Mutational analysis of a minibinder against an archaeal CARD domain-containing protein

The target is a CARD domain-containing protein from Archaea.

Target sequence: MTEEGKLPQDPSEIIDVLIGEMALTRRKIESILELLDEKGVISKSEFISHLKKKTEEEKLNIYVRSASESRK

Starting binder sequence: MNIDDIDLSKLSIKEKIEVGYEIAETNIFIIKLIMEDLDKFTSDGLSEEIKEILKEMAKRHIRSMKILDEIANQ

Computed backbone of the complex, before any changes:
């Protein structure tokens, strides 16, 4: 069943939108971690170290470095 | 490397799909680690409101991966 007026007919544009939403989500996750660290609920630095360790165990074909460091 | 540094205008549709899968898998992995392991680094744990937000983020990524898969199979 076709849907009128929607961007499903342009696959490249749909993919660009999805990637953009994923990037926004990464920023939201980073903001949550920063807020929790500021309130003393977590240690952001310890969590980032844990994330790096787990990422290395999963073989690093992931585009993401840690939220606090990274790919500059 | 940051997601924001990816120049999508230079990628084919196939390459964009591969980038999308990798980003989605990474975000889901980060969310999973937060949901499962953050208690090791916190005195109070996550609020249920934050957990619900994280769960919805992961669900959206799963739906996005299905869309990418549909495009890849066109």

All structures and effects on binding described here come from computation, not from experiment.

Variant 1 changes binder leucine 38 to valine and phenylalanine 41 to arginine, and is predicted to stabilize the complex. In the binder's loop, Phe41 rests against target Glu46, Phe47 and His50, whereas Arg41 lies along Val41 and Ile42 and forms a salt bridge with Glu46. Val38, in the first helix, trades target Ile42 and Phe47 for Leu36. The new charge pair is a plausible source of the gain, although neither mutation is isolated. This variant becomes the incumbent.

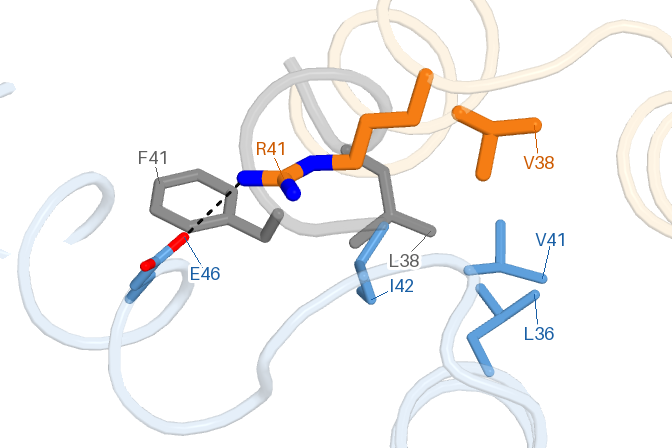
Leucine 38 to valine and phenylalanine 41 to arginine beside target Leu36, Val41, Ile42 and Glu46, with the old binder overlaid on the new pose (old side chains gray, new orange, target blue). Dashes in these pictures mark polar contacts in a single prediction; some don't hold up in repeat predictions, and the text doesn't count them.

Variant 2 changes asparagine 2 to valine and histidine 61 to leucine. Predicted stability is about the same, so the incumbent stays. Val2 only grazes target Arg26. In the second helix, Leu61 keeps the histidine's contact with target Thr25 but not with Met22, suggesting that the ring is dispensable.

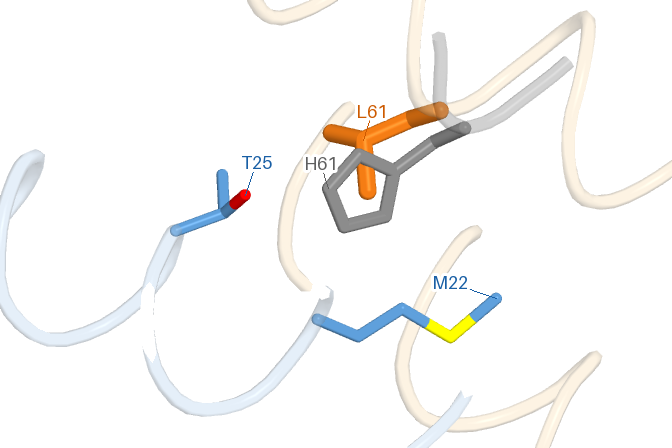
Histidine 61 to leucine, with target Met22 and Thr25.

Variant 3 combines isoleucine 3 to valine, isoleucine 13 to leucine, lysine 16 to glutamate and isoleucine 67 to valine. The set is predicted to destabilize the complex and is dropped. Glu16, in the first helix, still hydrogen-bonds to target Ser12, but loses the lysine's salt bridge with Asp16 and brings a like charge to that area, a likely cost. Val3 moves from target Ala23 and Arg26 to Ile19, Leu13 shifts from Ser12 to Pro11, and Val67 stays on Leu18, so the blame may be shared.

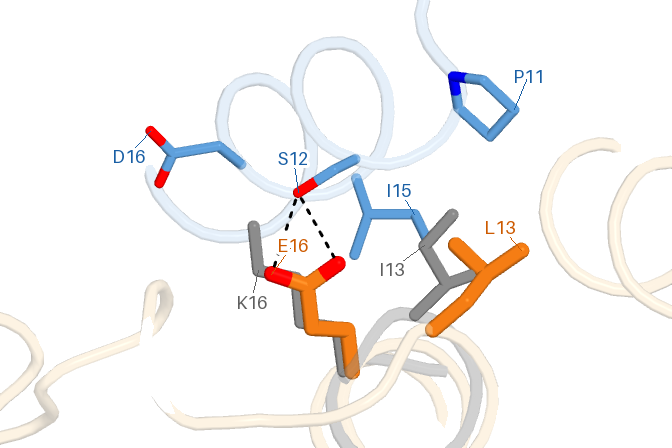
Lysine 16 to glutamate and isoleucine 13 to leucine, with target Pro11, Ser12, Ile15 and Asp16.

Variant 4, methionine 1 to aspartate with methionine 57 to glutamine, is predicted to destabilize the complex and is not kept. Asp1 scarcely reaches target Arg26. In the second helix, Met57 lies against target Thr25 and Lys28; Gln57 gains a hydrogen bond to Thr25 but leaves Lys28. One polar bond may be poor compensation for the lost nonpolar contact.

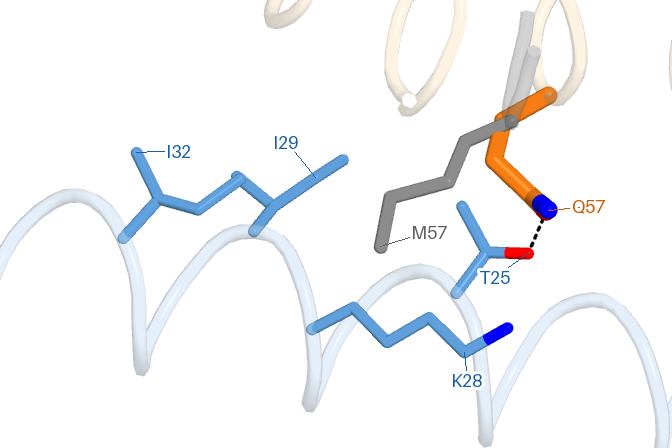
Methionine 57 to glutamine, with target Thr25, Lys28, Ile29 and Ile32.

Variant 5 changes glutamate 22 to glutamine and isoleucine 67 to leucine, with no clear predicted effect on stability. Glu22 has no consistent partner in the incumbent, and Gln22 only brushes target Asn61 and Tyr63. Leu67 meets target Leu18 as the isoleucine does, so either isomer appears to serve. The incumbent is retained.

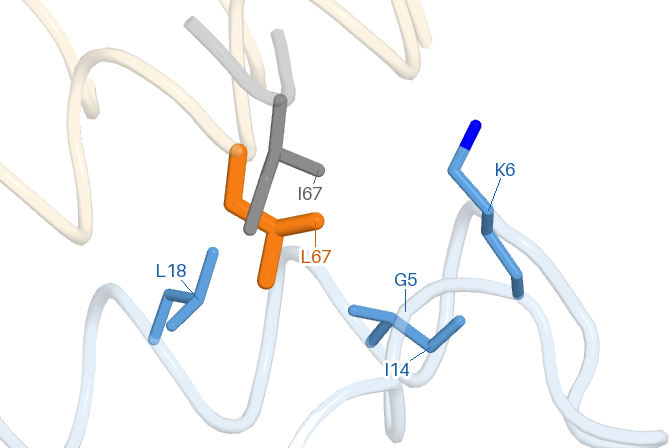
Isoleucine 67 to leucine, with target Gly5, Lys6, Ile14 and Leu18.

Variant 6 carries isoleucine 17 to leucine, glutamate 22 to alanine, asparagine 27 to glutamine and arginine 41 to proline. Together they are predicted to destabilize the complex, and they are discarded. Pro41 gives up all of the arginine's contacts, including the salt bridge to target Glu46. In the first helix, Gln27 keeps a hydrogen bond to the target Met22 backbone but loses the one to Arg26, along with contact with Ile29. Leu17 stays on target Ile15 and Ala22 remains unengaged, making positions 27 and 41 the likelier causes.

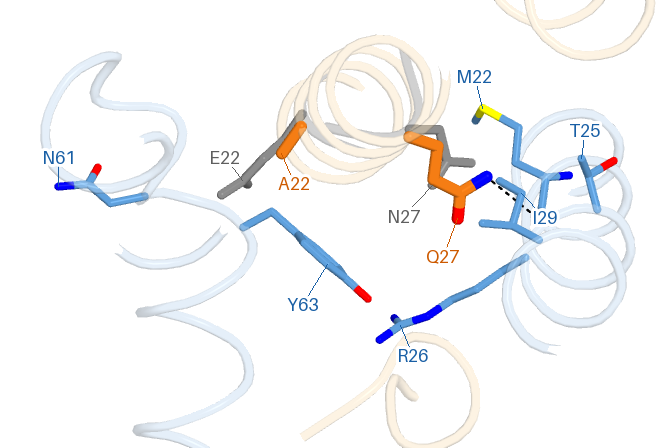
Asparagine 27 to glutamine and glutamate 22 to alanine, with target Met22, Thr25, Arg26, Ile29, Asn61 and Tyr63.

Variant 7 pairs asparagine 2 to leucine with glutamate 22 to glutamine. The complex is predicted to be about as stable as before, and the incumbent stands. Leu2 makes only glancing contact with target Arg26. Gln22 now settles against target Asn61 and Tyr63, but these peripheral contacts seem to add little.

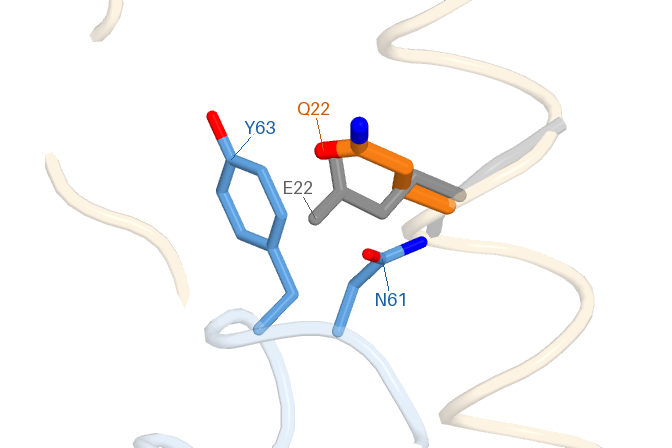
Glutamate 22 to glutamine, with target Asn61 and Tyr63.

Variant 8 changes isoleucine 17 to leucine and valine 38 back to leucine. It is predicted to stabilize the complex and becomes the incumbent. Leu17 touches target Ile15 just as Ile17 does. The longer Leu38 keeps target Leu36 and also reaches Ile42, which may cover this hydrophobic patch more fully. If so, the gain in variant 1 probably owes more to Arg41 than to the valine.

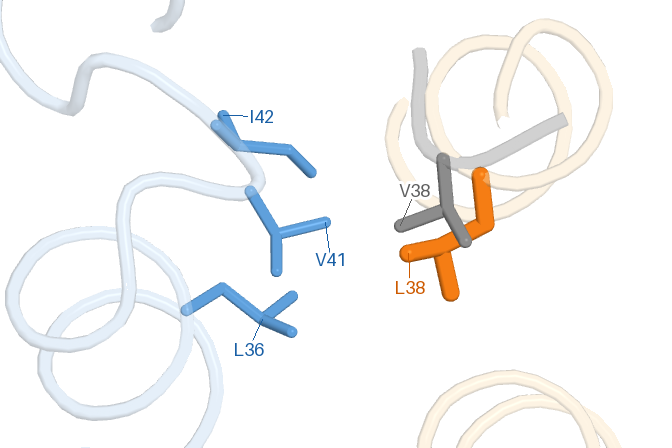
Valine 38 to leucine, with target Leu36, Val41 and Ile42.

Variant 9 introduces lysine 16 to alanine, aspartate 37 to asparagine, arginine 60 to asparagine and serine 64 to valine. The predicted effect is to destabilize the complex, so the incumbent stays. Ala16 still touches target Ile15 but can neither hydrogen-bond to Ser12 nor pair with Asp16. The other changes look milder: Asn37 remains on target Ile42, Asn60 loses a marginal contact with Glu21, and Val64 adds Met22 to Leu18. As in variant 3, loss of the lysine is the leading suspect.

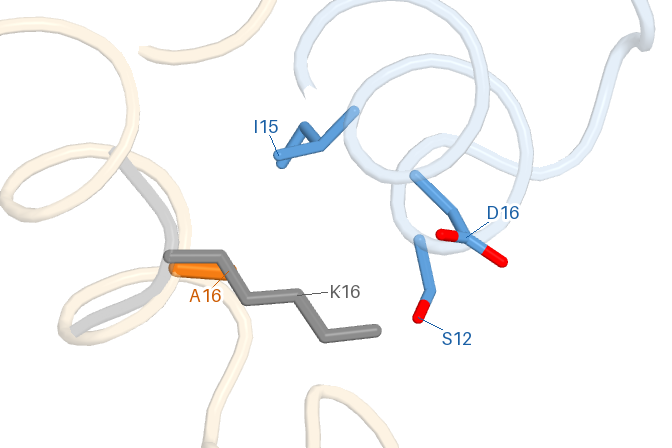
Lysine 16 to alanine, with target Ser12, Ile15 and Asp16.

Variant 10, phenylalanine 29 to glutamate with leucine 33 to tyrosine, is predicted to destabilize the complex greatly and is rejected. Both positions lie in the first helix and contact target Leu51 and Lys54. Glu29 retains only Lys54, while Tyr33 leaves both, keeps Phe47 and turns toward Ile42 and His50. Binder Glu25 also ends up near the like-charged target Glu58. A charge on a hydrophobic surface and a ring too bulky for its site could each contribute.

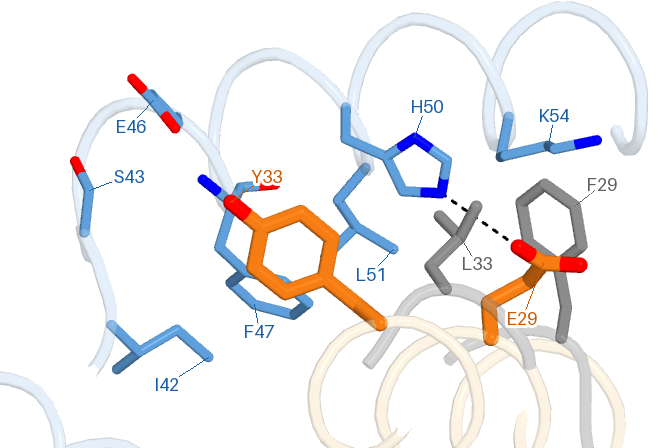
Leucine 33 to tyrosine and phenylalanine 29 to glutamate, with target Ile42, Ser43, Glu46, Phe47, His50, Leu51 and Lys54.

Variant 11 changes isoleucine 30 to phenylalanine, leucine 33 to tryptophan, methionine 57 to glutamine and glutamine 74 to methionine. A large predicted destabilization follows, and none is carried forward. Like the tyrosine, Trp33 leaves target Leu51 and Lys54 and lies on Phe47 and His50, while binder Leu38 again loses target Ile42. Gln57 once more trades target Lys28 for a hydrogen bond to Thr25. Phe30 adds target Ile29 and Met74 settles on Pro11, but crowding by large rings in the first helix may outweigh these additions.

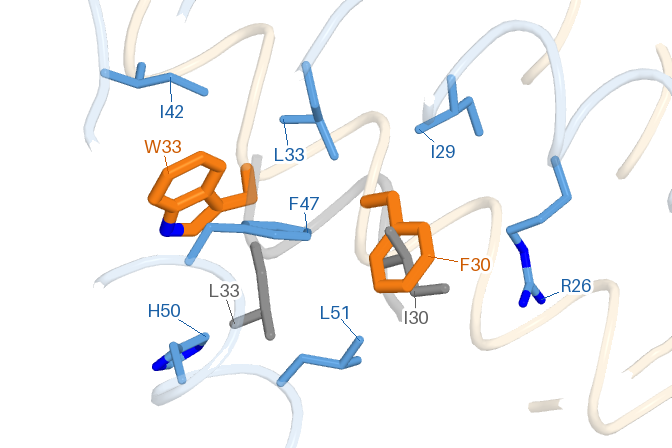
Isoleucine 30 to phenylalanine and leucine 33 to tryptophan, with target Arg26, Ile29, Leu33, Ile42, Phe47, His50 and Leu51.

Variant 12 combines lysine 32 to glutamate, leucine 33 to alanine, aspartate 37 to leucine and methionine 57 to phenylalanine. It is predicted to stabilize the complex and takes over as the incumbent. Ala33 touches only target Lys54, while Leu37, a helical turn away, covers Phe47 and His50 as well as the aspartate's partner, Ile42. The small alanine may make room for this nonpolar neighbor. Phe57 adds target Ile29 to Thr25 and Lys28. Glu32, replacing an unengaged lysine, forms a salt bridge with target Lys54, as does binder Glu36, which also hydrogen-bonds to target His50. No single mutation can be credited.

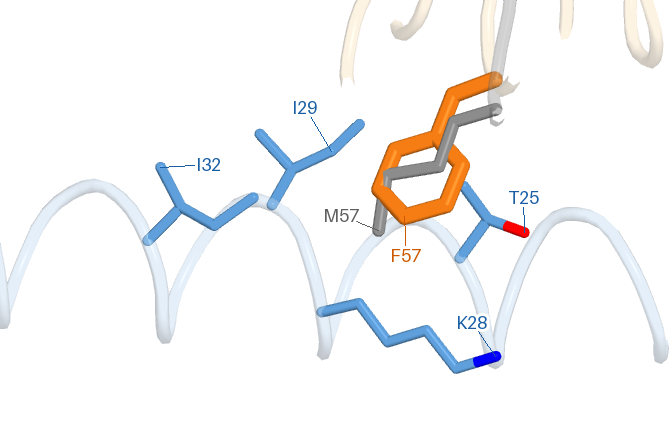
Methionine 57 to phenylalanine, with target Thr25, Lys28, Ile29 and Ile32.

Variant 13 changes histidine 61 to asparagine and asparagine 73 to alanine, leaving predicted stability essentially unchanged. Asn61 holds on to target Met22 and releases Thr25, the reverse of the leucine in variant 2, so neither contact seems critical alone. Position 73 stays clear of the target with either residue. The incumbent is kept.

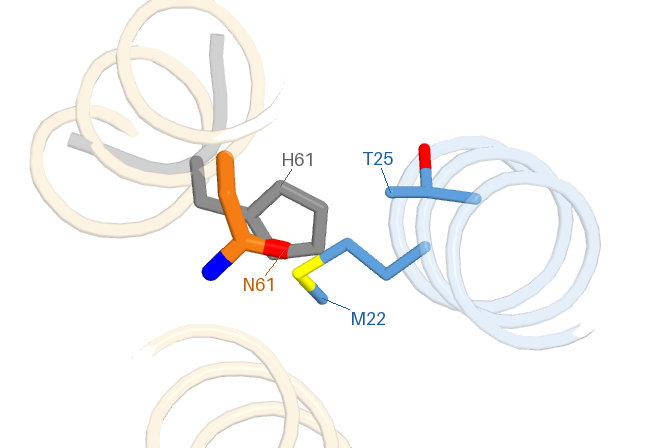
Histidine 61 to asparagine, with target Met22 and Thr25.

Variant 14 carries isoleucine 23 to valine, phenylalanine 29 to leucine, isoleucine 30 to leucine and asparagine 73 to alanine. It is predicted neither to stabilize nor to destabilize the complex appreciably, and is not adopted. Val23 stays on target Met22 and gains a backbone hydrogen bond to Arg26. Leu29 keeps target Leu51 and Lys54 but loses Thr55 and Glu58, Leu30 exchanges Arg26 for Leu51, and Ala73 touches nothing on the target. These swaps preserve hydrophobic character, and their effects may be small or offsetting.

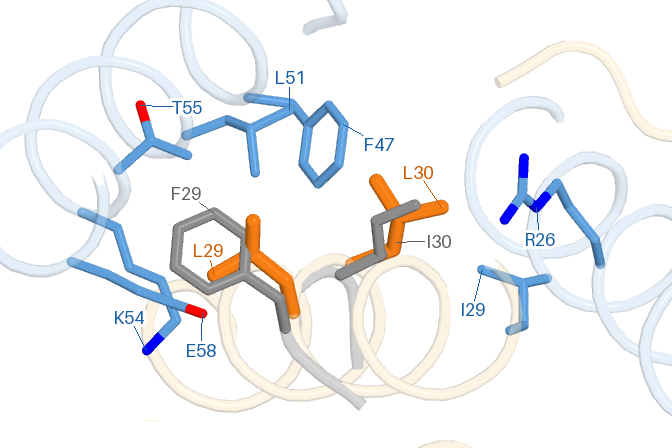
Phenylalanine 29 to leucine and isoleucine 30 to leucine, with target Arg26, Ile29, Phe47, Leu51, Lys54, Thr55 and Glu58.

Variant 15, leucine 8 to alanine with leucine 54 to lysine, is predicted to destabilize the complex severely and is set aside. Leu8, in the N-terminal loop, lies against target Asp16 and Ile19, and alanine reaches neither. Leu54, in the second helix, only skims target Ile29 and Ile32, but with lysine there, nearby binder Ile50 also loses target Ile32 and Leu36, and Phe57 loses Lys28. A charge beside this hydrophobic surface may unsettle the helix, though the two mutations are not separated.

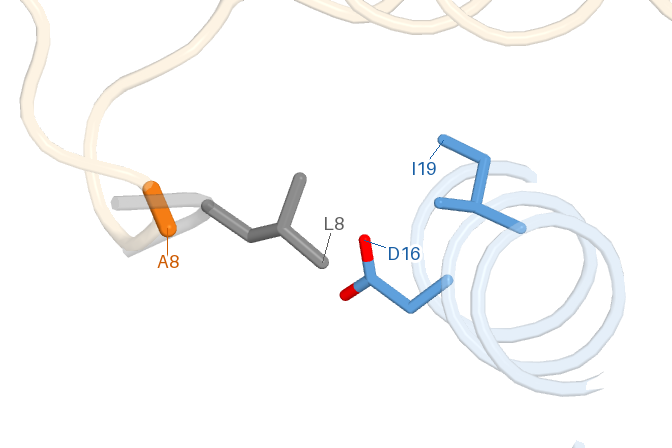
Leucine 8 to alanine, with target Asp16 and Ile19.

Variant 16 changes phenylalanine 29 to leucine and arginine 60 to glutamate. No real change in stability is predicted, and the incumbent remains. Leu29 this time keeps target Lys54 and Glu58, while binder Ile30 picks up the vacated target Leu51. Arg60 has no lasting partner and Glu60 hardly meets target Thr25, which may explain why the charge reversal is tolerated.

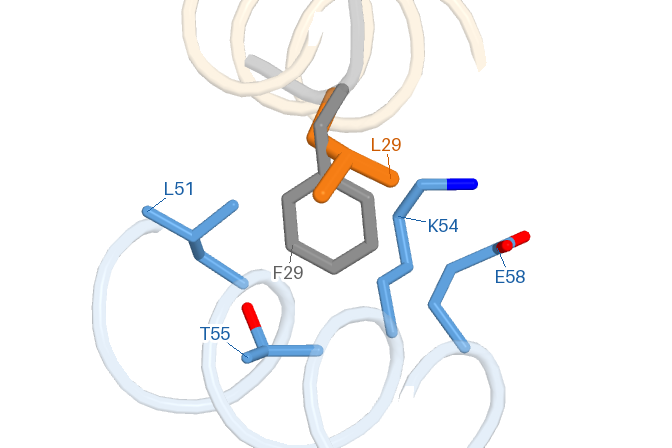
Phenylalanine 29 to leucine, with target Leu51, Lys54, Thr55 and Glu58.

Variant 17 pairs phenylalanine 29 to leucine with glutamate 32 back to lysine. Predicted stability is on a par with the incumbent, which is retained. Leu29 covers target Leu51, Lys54 and Thr55 but not Glu58, and Lys32 forfeits the salt bridge to Lys54. Since Leu29 also appears in two other neutral variants, that bridge seems dispensable, perhaps because binder Glu36 can pair with the same lysine.

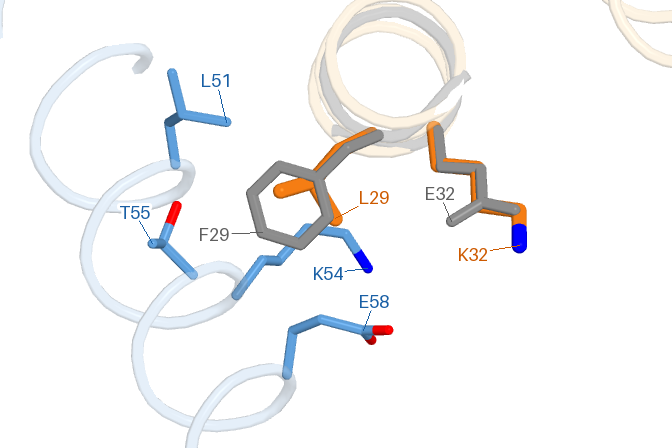
Phenylalanine 29 to leucine and glutamate 32 to lysine, with target Leu51, Lys54, Thr55 and Glu58.

The best design is variant 12, which has a confidently modelled interface and is predicted to form a far more stable complex than the starting binder. It differs from the start at Leu17, Glu32, Ala33, Leu37, Arg41 and Phe57.

Final binder sequence: MNIDDIDLSKLSIKEKLEVGYEIAETNIFIIEAIMELLDKRTSDGLSEEIKEILKEFAKRHIRSMKILDEIANQ

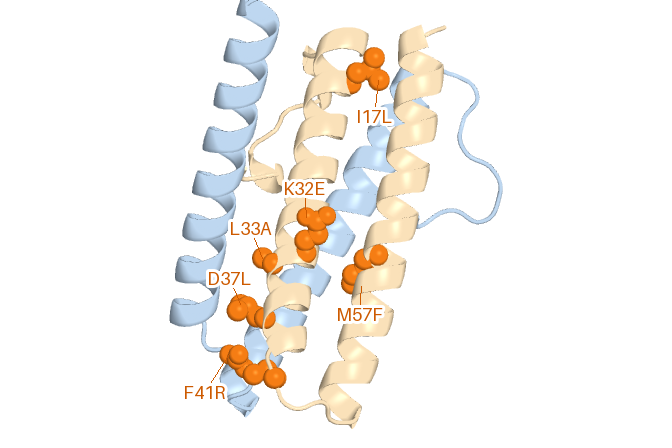
The whole final complex, with the target pale blue, the binder pale orange and side chains that differ from the start shown as orange spheres.

Although mutations are always tested in groups, the predictions favor broad hydrophobic coverage of this target's helices. On the binder, that means phenylalanine or leucine at 29 over target Leu51 and Lys54, and leucines at 37 and 38 over Leu36, Ile42 and Phe47, with a small residue at 33 alongside. Nonpolar residues at 50, 54 and 57 face target Ile29, Ile32 and Leu36, Leu8 covers Ile19, and aliphatic side chains at 17, 67, 68 and 71 gather around Ile15 and Leu18. The favored polar anchors are binder Lys16 for target Ser12 and Asp16, Asn27 for the Met22 backbone and Arg26, and Arg41 for Glu46. Positions 2, 22, 32, 60, 61 and 73 appear more permissive. The predictions argue against large aromatics at 33, charges at 29 or 54, glutamine at 57, shortening Leu8 and removing the polar anchors.